The target is a DUF465 domain-containing protein from Rhizobiaceae.

Target sequence: MSSTPHHLAEEFPEFVVQMRHLRETDGHFHRECSAYEDVNHAVHKAETGLEPCDDVRMAELRKRRLALKDEIYGMLTRVEPVADQIG

Starting minibinder sequence: SEELEREVLRLGAEVRALFRRLSPEERAEHREFNYAFMARAFAEAKEAARARGEEGGELDMEDPEDYDQMFRMVIEAIQALLEAIREHLHNQ

Predicted starting complex, target first:
Amino acid sequence: MSSTPHHLAEEFPEFVVQMRHLRETDGHFHRECSAYEDVNHAVHKAETGLEPCDDVRMAELRKRRLALKDEIYGMLTRVEPVADQIG
Amino acid sequence: SEELEREVLRLGAEVRALFRRLSPEERAEHREFNYAFMARAFAEAKEAARARGEEGGELDMEDPEDYDQMFRMVIEAIQALLEAIREHLHNQ
């Protein structure tokens, strides 16, 4: 458990190229990814005991992580339909 | 690198084509498979960095060199996943 789980590349491996390009070209997407990484790191610290927090705080962190993941996915799928020619 | 990016994009397109043929439960298995594969790859990268005397070893989306490593890891994971999906569909 030494590495932080739920890295965005682990969650969306099929979108890693699109993530790179959007992080470079879309400031909002970059901020959403950074926010996800910060929240995910905070959840990891809490789960491993490095920075424990109460149940209310933990639920807030997990809910925010899920919301950010959903937003990131939505932005990735908008790029995906443009780049993918599914007839 | 552009070569690695093109391969990831090609494999991603293949995943999406097969993805349309999968049930929601099968799609969830795809995500779990890739997560497990990537988690093992991250652990191996950390171990390799420790063997070189480096601290940490977690891949950073702000580091361009880490993207090529991620692309290679993703390529291997998606290739394994495609093989598994194709075998599954063959056995239907």

All structures and effects described here come from computation, and none has been measured by experiment.

## Candidate 1: A28E

When you put A28E into the binder, predicted affinity for the target holds. Neither alanine nor glutamate makes a lasting contact from this spot in helix 2. Binder Arg16 loses its salt bridge to target Glu80 at no apparent cost. The starting design remains the parent sequence, the best so far and the base for the next mutation.

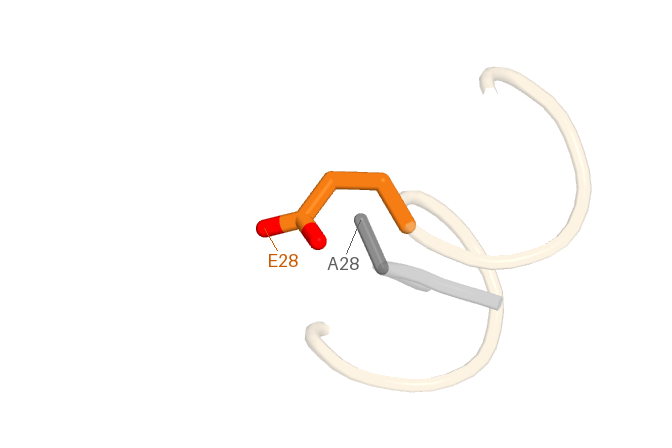
A28E, with the old side chain gray and the new one orange; target residues, blue in close-ups, are too distant to appear here. Only one of the repeated predictions is pictured each time, with dashes for its possible hydrogen bonds; some don't hold up in repeat predictions, and the text doesn't count them.

## Candidate 2: N34F

The N34F mutant is predicted to bind far more avidly than the parent sequence. Asn34, in helix 2, only grazes target Pro13, whereas phenylalanine lies against target Pro13, Glu14 and Ile86. The binder shifts, and its Tyr35 gains contact with Pro13 and a hydrogen bond to Glu14. The ring probably buries nonpolar surface that a small amide cannot cover. N34F is carried forward.

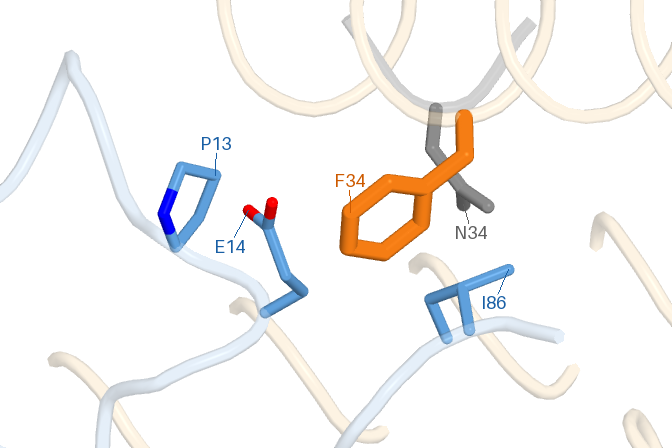
N34F beside target Pro13, Glu14 and Ile86, with the old binder laid onto the new pose.

## Candidate 3: Y67I

Bearing the Y67I substitution, the binder is expected to bind less strongly than the parent sequence. Tyr67, in helix 3, spans target Val16 and Arg20, but the shorter isoleucine reaches only Arg20. Binder Met61 also loses target His7 and Met19, suggesting that the ring helps seat the nearby loop. Tyr67 stays.

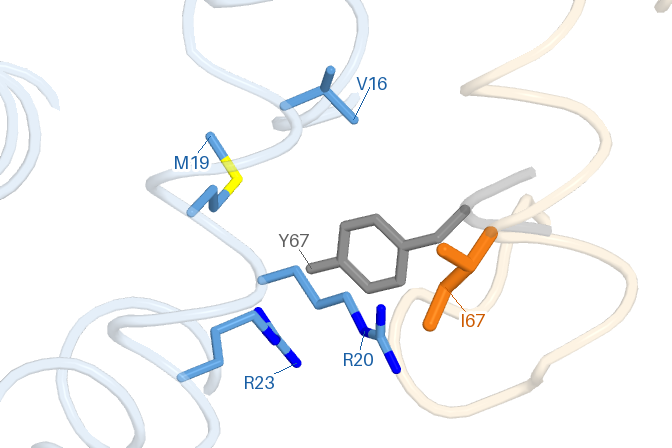
Y67I with target Val16, Met19, Arg20 and Arg23.

## Candidate 4: L9A

The L9A variant is predicted to show much weaker binding than the parent sequence. Leu9, in helix 1, rests on target Val17, and alanine's methyl group falls short of it. New contacts with target Met1 and Ser2 apparently cannot replace this hydrophobic pairing, so leucine is kept.

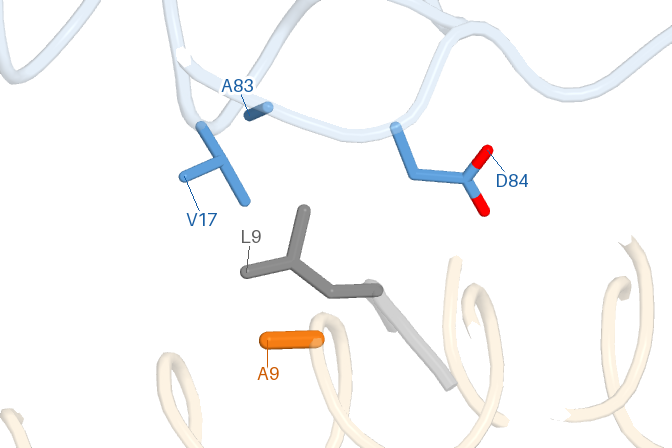
L9A with target Val17, Ala83 and Asp84.

## Candidate 5: Y67R

In the Y67R variant, the modelled bond with the target is weaker than in the parent sequence. Arginine still touches target Arg20, but brings a like charge close to it. As with isoleucine, contact with target Val16 goes, and binder Met61 leaves target His7 and Met19. The missing ring is therefore a likelier common cause than repulsion alone, and Tyr67 is retained.

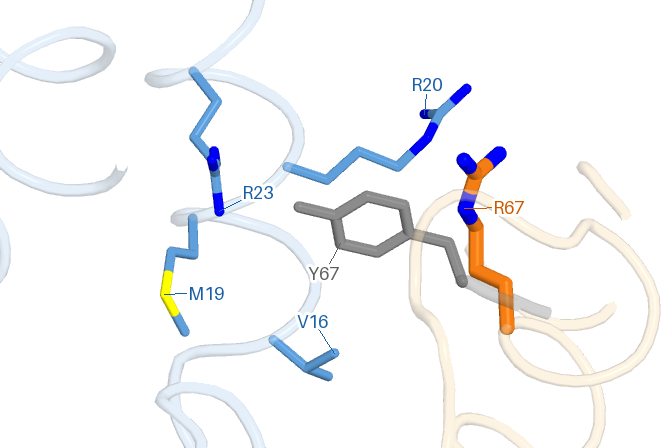
Y67R with target Val16, Met19, Arg20 and Arg23.

## Candidate 6: E5D

When you put E5D into the binder, computed affinity falls sharply. Both acids, in helix 1, touch target Val17 and form a salt bridge with target Arg20, so the local contacts do not explain the drop. Farther away, binder Tyr35 loses target Glu14, and binder Leu59 loses its backbone hydrogen bond to target His7. Perhaps holding the bridge with a shorter side chain pulls the binder out of register. Glu5 stays.

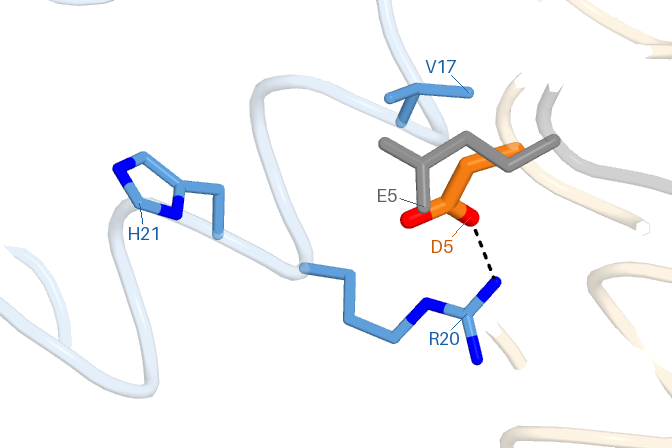
E5D with target Val17, Arg20 and His21.

## Candidate 7: L9R

The L9R mutant is expected to bind less avidly than the parent sequence. Arginine trades leucine's packing against target Val17 for a hydrogen bond to target His21. That may be why it fares less badly than alanine, but both results point to the value of covering Val17. The mutation is dropped.

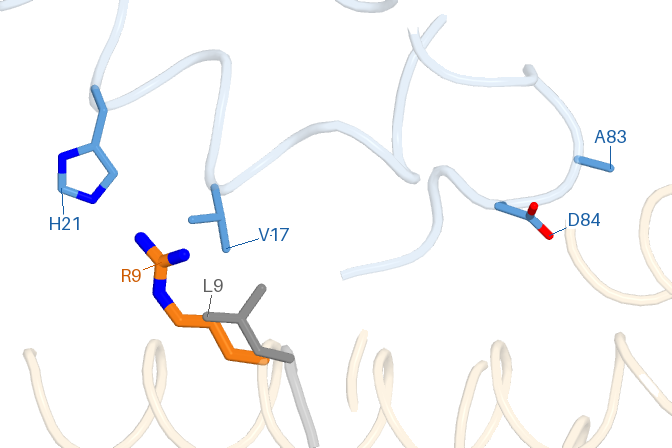
L9R with target Val17, His21, Ala83 and Asp84.

## Candidate 8: L59A

Bearing the L59A substitution, the binder is predicted to bind less strongly. Leu59, in the loop between helices 2 and 3, hydrogen-bonds through its backbone to target His7. Alanine has the same backbone atoms, yet merely brushes target Ser2, His7 and Glu37. The leucine side chain may hold the loop in a shape that permits the bond, and it is kept.

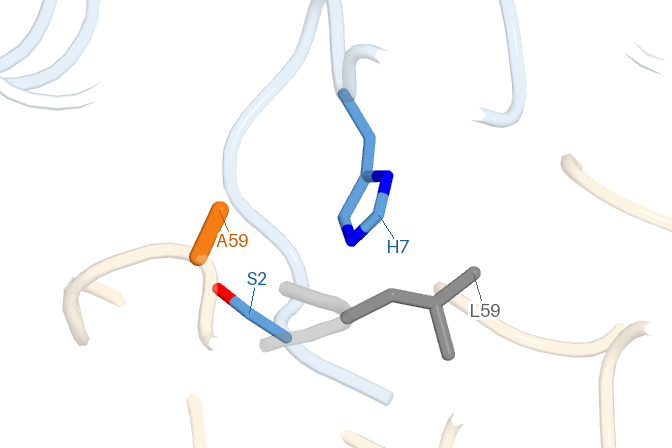
L59A beside target Ser2 and His7, with the old binder laid onto the new pose.

## Candidate 9: K46A

The K46A variant is expected to show stronger binding than the parent sequence. Lys46, in helix 2, touches target Ser3, hydrogen-bonds to the backbone of target Thr4 and pairs with target Glu10. Alanine keeps only the Ser3 contact. Meanwhile, binder Phe42 settles against target His7, and binder Arg50 and Tyr67 gain hydrogen bonds to the target backbone at Met1 and Val16, respectively.

A salt bridge can be worth little once the costs of shedding water and immobilizing a long side chain are paid, and removing this lysine may let other residues fit better. K46A joins N34F in the parent sequence.

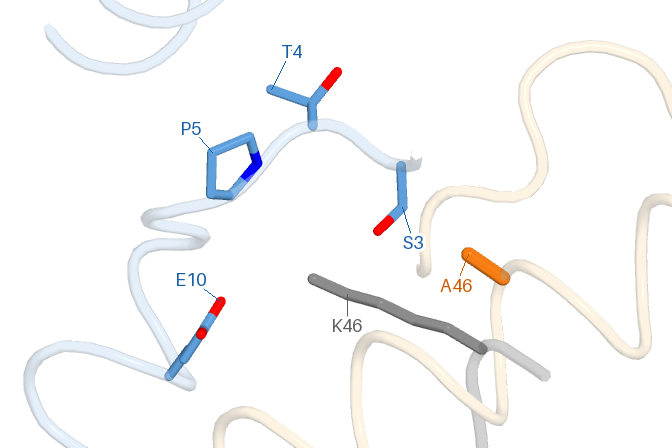
K46A with target Ser3, Thr4, Pro5 and Glu10.

## Candidate 10: I78F

In the I78F variant, the computed bond with the target is stronger than in the parent sequence. Ile78, in helix 3, has no persistent partner at this stage, while phenylalanine reaches target Glu14. Glutamate is charged at its tip but has a nonpolar stem, which plausibly gives the ring a surface to rest on. I78F is carried forward.

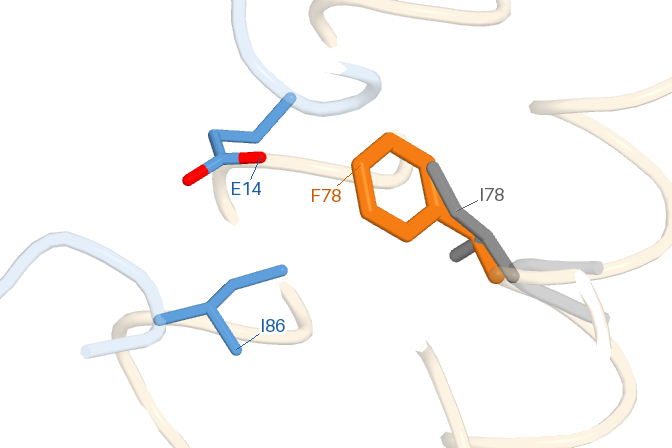
I78F with target Glu14 and Ile86.

## Candidate 11: L59Y

When you put L59Y into the binder, predicted affinity falls. Tyrosine preserves the loop's backbone bond to target His7 and even adds packing there, so the cause seems to lie elsewhere. Binder Met61 loses target Leu8, and binder Tyr67 loses its hydrogen bonds to the backbone of target Val16 and Arg20. The bulkier ring may disturb its neighbours. Leu59 stays.

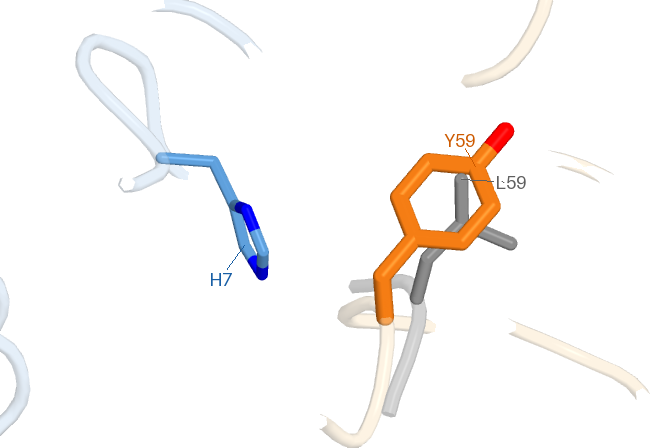
L59Y with target His7.

## Candidate 12: R16T

The R16T mutant is predicted to bind less avidly than the parent sequence. Arg16, in helix 1, lies against target Gln85, while threonine touches target Asp84 and hydrogen-bonds to its backbone. Binder Arg20 loses Asp84 and binder Tyr67 loses its bond to target Val16, although other contacts form along the target's tail. This mixed exchange offers no clear explanation. Arg16 is retained.

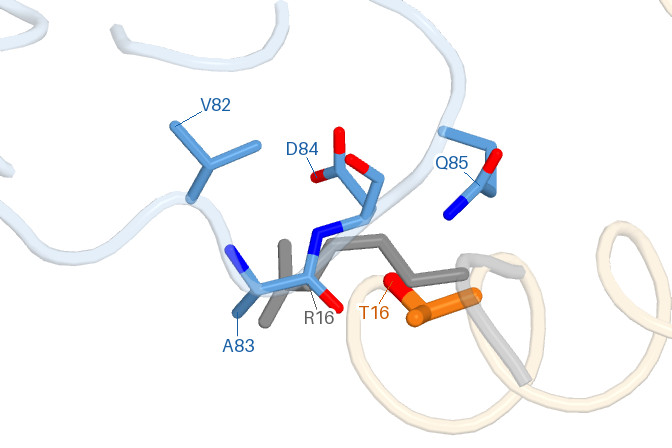
R16T with target Val82, Ala83, Asp84 and Gln85.

## Candidate 13: L59N

Bearing the L59N substitution, the binder is expected to bind less strongly. The backbone bond to target His7 disappears, and along the same binder loop Glu58 loses target His41 and Met61 loses target Leu8. Small, aromatic and polar replacements all fall short, suggesting that leucine's size and nonpolar character together suit this loop. The parent sequence is unchanged.

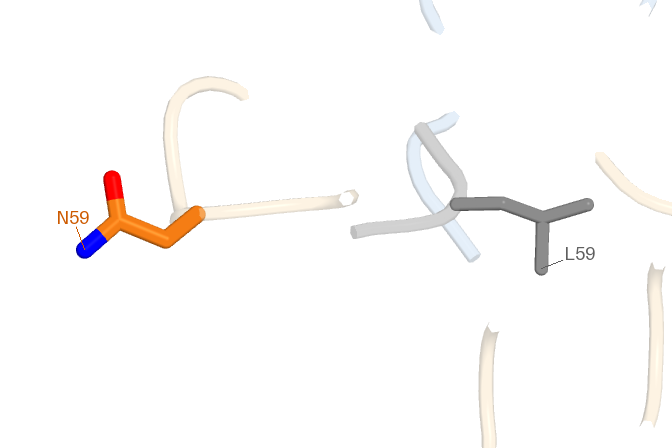
L59N, with the old binder laid onto the new pose and no target residue near enough to draw.

## Candidate 14: Y35R

The Y35R variant is predicted to show weaker binding than the parent sequence. Tyr35, in helix 2, covers target Pro13 and hydrogen-bonds to target Glu14. Arginine finds no stable partner despite the nearby target glutamates. Opposite charge alone seems a poor substitute for a ring that fits, so tyrosine stays.

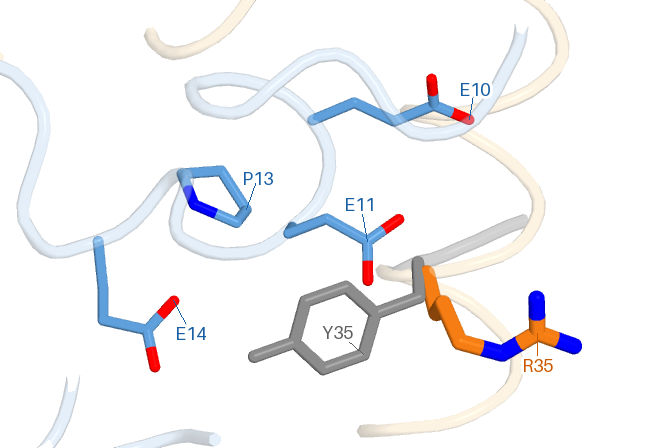
Y35R with target Glu10, Glu11, Pro13 and Glu14.

## Candidate 15: S1F

In the S1F variant, the modelled bond with the target is far weaker than in the parent sequence. Ser1, at the binder's N-terminus, hardly reaches target Arg20, whereas phenylalanine presses against it. Binder Tyr67 loses its hydrogen bonds to the backbone of target Val16 and Arg20. The added ring may unsettle that site, though the contacts do not account for so large a drop. Ser1 is kept.

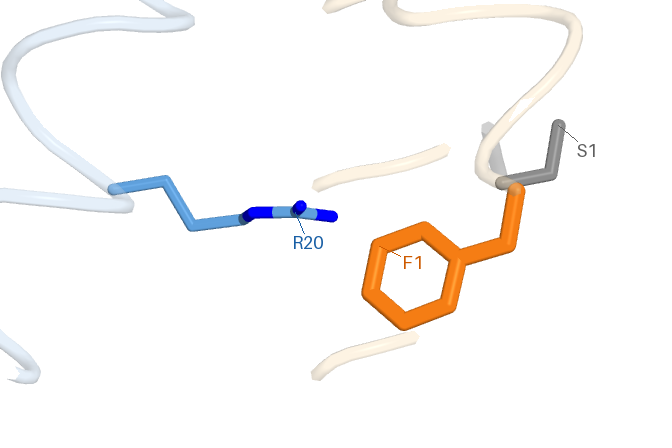
S1F with target Arg20.

## Candidate 16: M61T

When you put M61T into the binder, computed affinity falls. Met61 reaches from the loop to nestle among target His7, Leu8, Met19 and Arg23. Threonine instead hydrogen-bonds to target Arg23 and Glu37, and binder Tyr67 again loses its bonds to the target backbone. A short polar side chain probably cannot fill the space that flexible methionine occupies. Met61 stays.

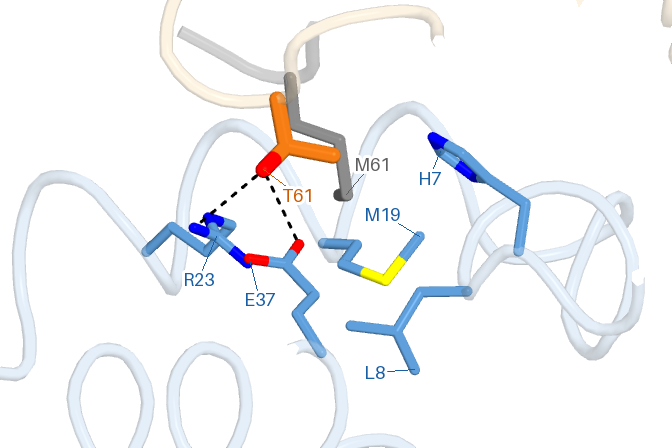
M61T with target His7, Leu8, Met19, Arg23 and Glu37.

## What the predictions favor

The best design carries N34F, K46A and I78F. It is predicted to bind far better than the starting design, and its interface is modelled with confidence.

Final sequence: SEELEREVLRLGAEVRALFRRLSPEERAEHREFFYAFMARAFAEAAEAARARGEEGGELDMEDPEDYDQMFRMVIEAFQALLEAIREHLHNQ

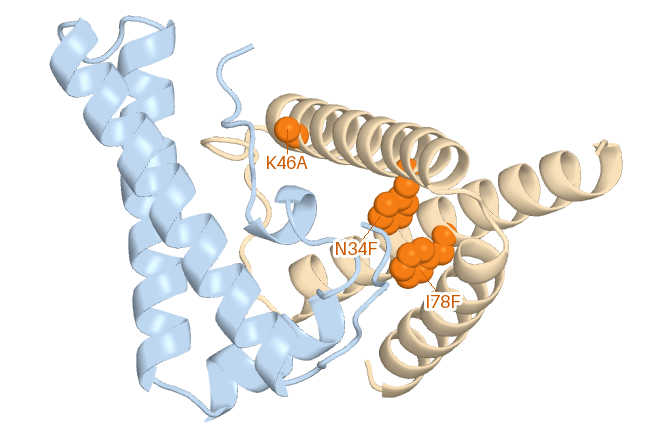
The whole final complex, with the target pale blue, the binder pale orange and the side chains from N34F, K46A and I78F as orange spheres.

The predictions favor aromatic binder residues at positions 34, 35 and 78, gathered around target Pro13 and Glu14. Along target Val16, Val17 and Arg20, they favor the binder's hydrophobic Leu9, the ring and hydroxyl of Tyr67, and the full reach of Glu5. In the binder loop, they prefer Leu59, whose backbone bonds to target His7, and a long, nonpolar Met61. Alanine is preferred to lysine at binder position 46, and arginine to threonine at 16.

They argue against shortening the binder side chains at 5, 9, 59 or 61, putting arginine at 9, 35 or 67, and adding a bulky ring at 1 or 59. Against this target, a new contact can come at the expense of established ones, so judge each mutation across the whole interface.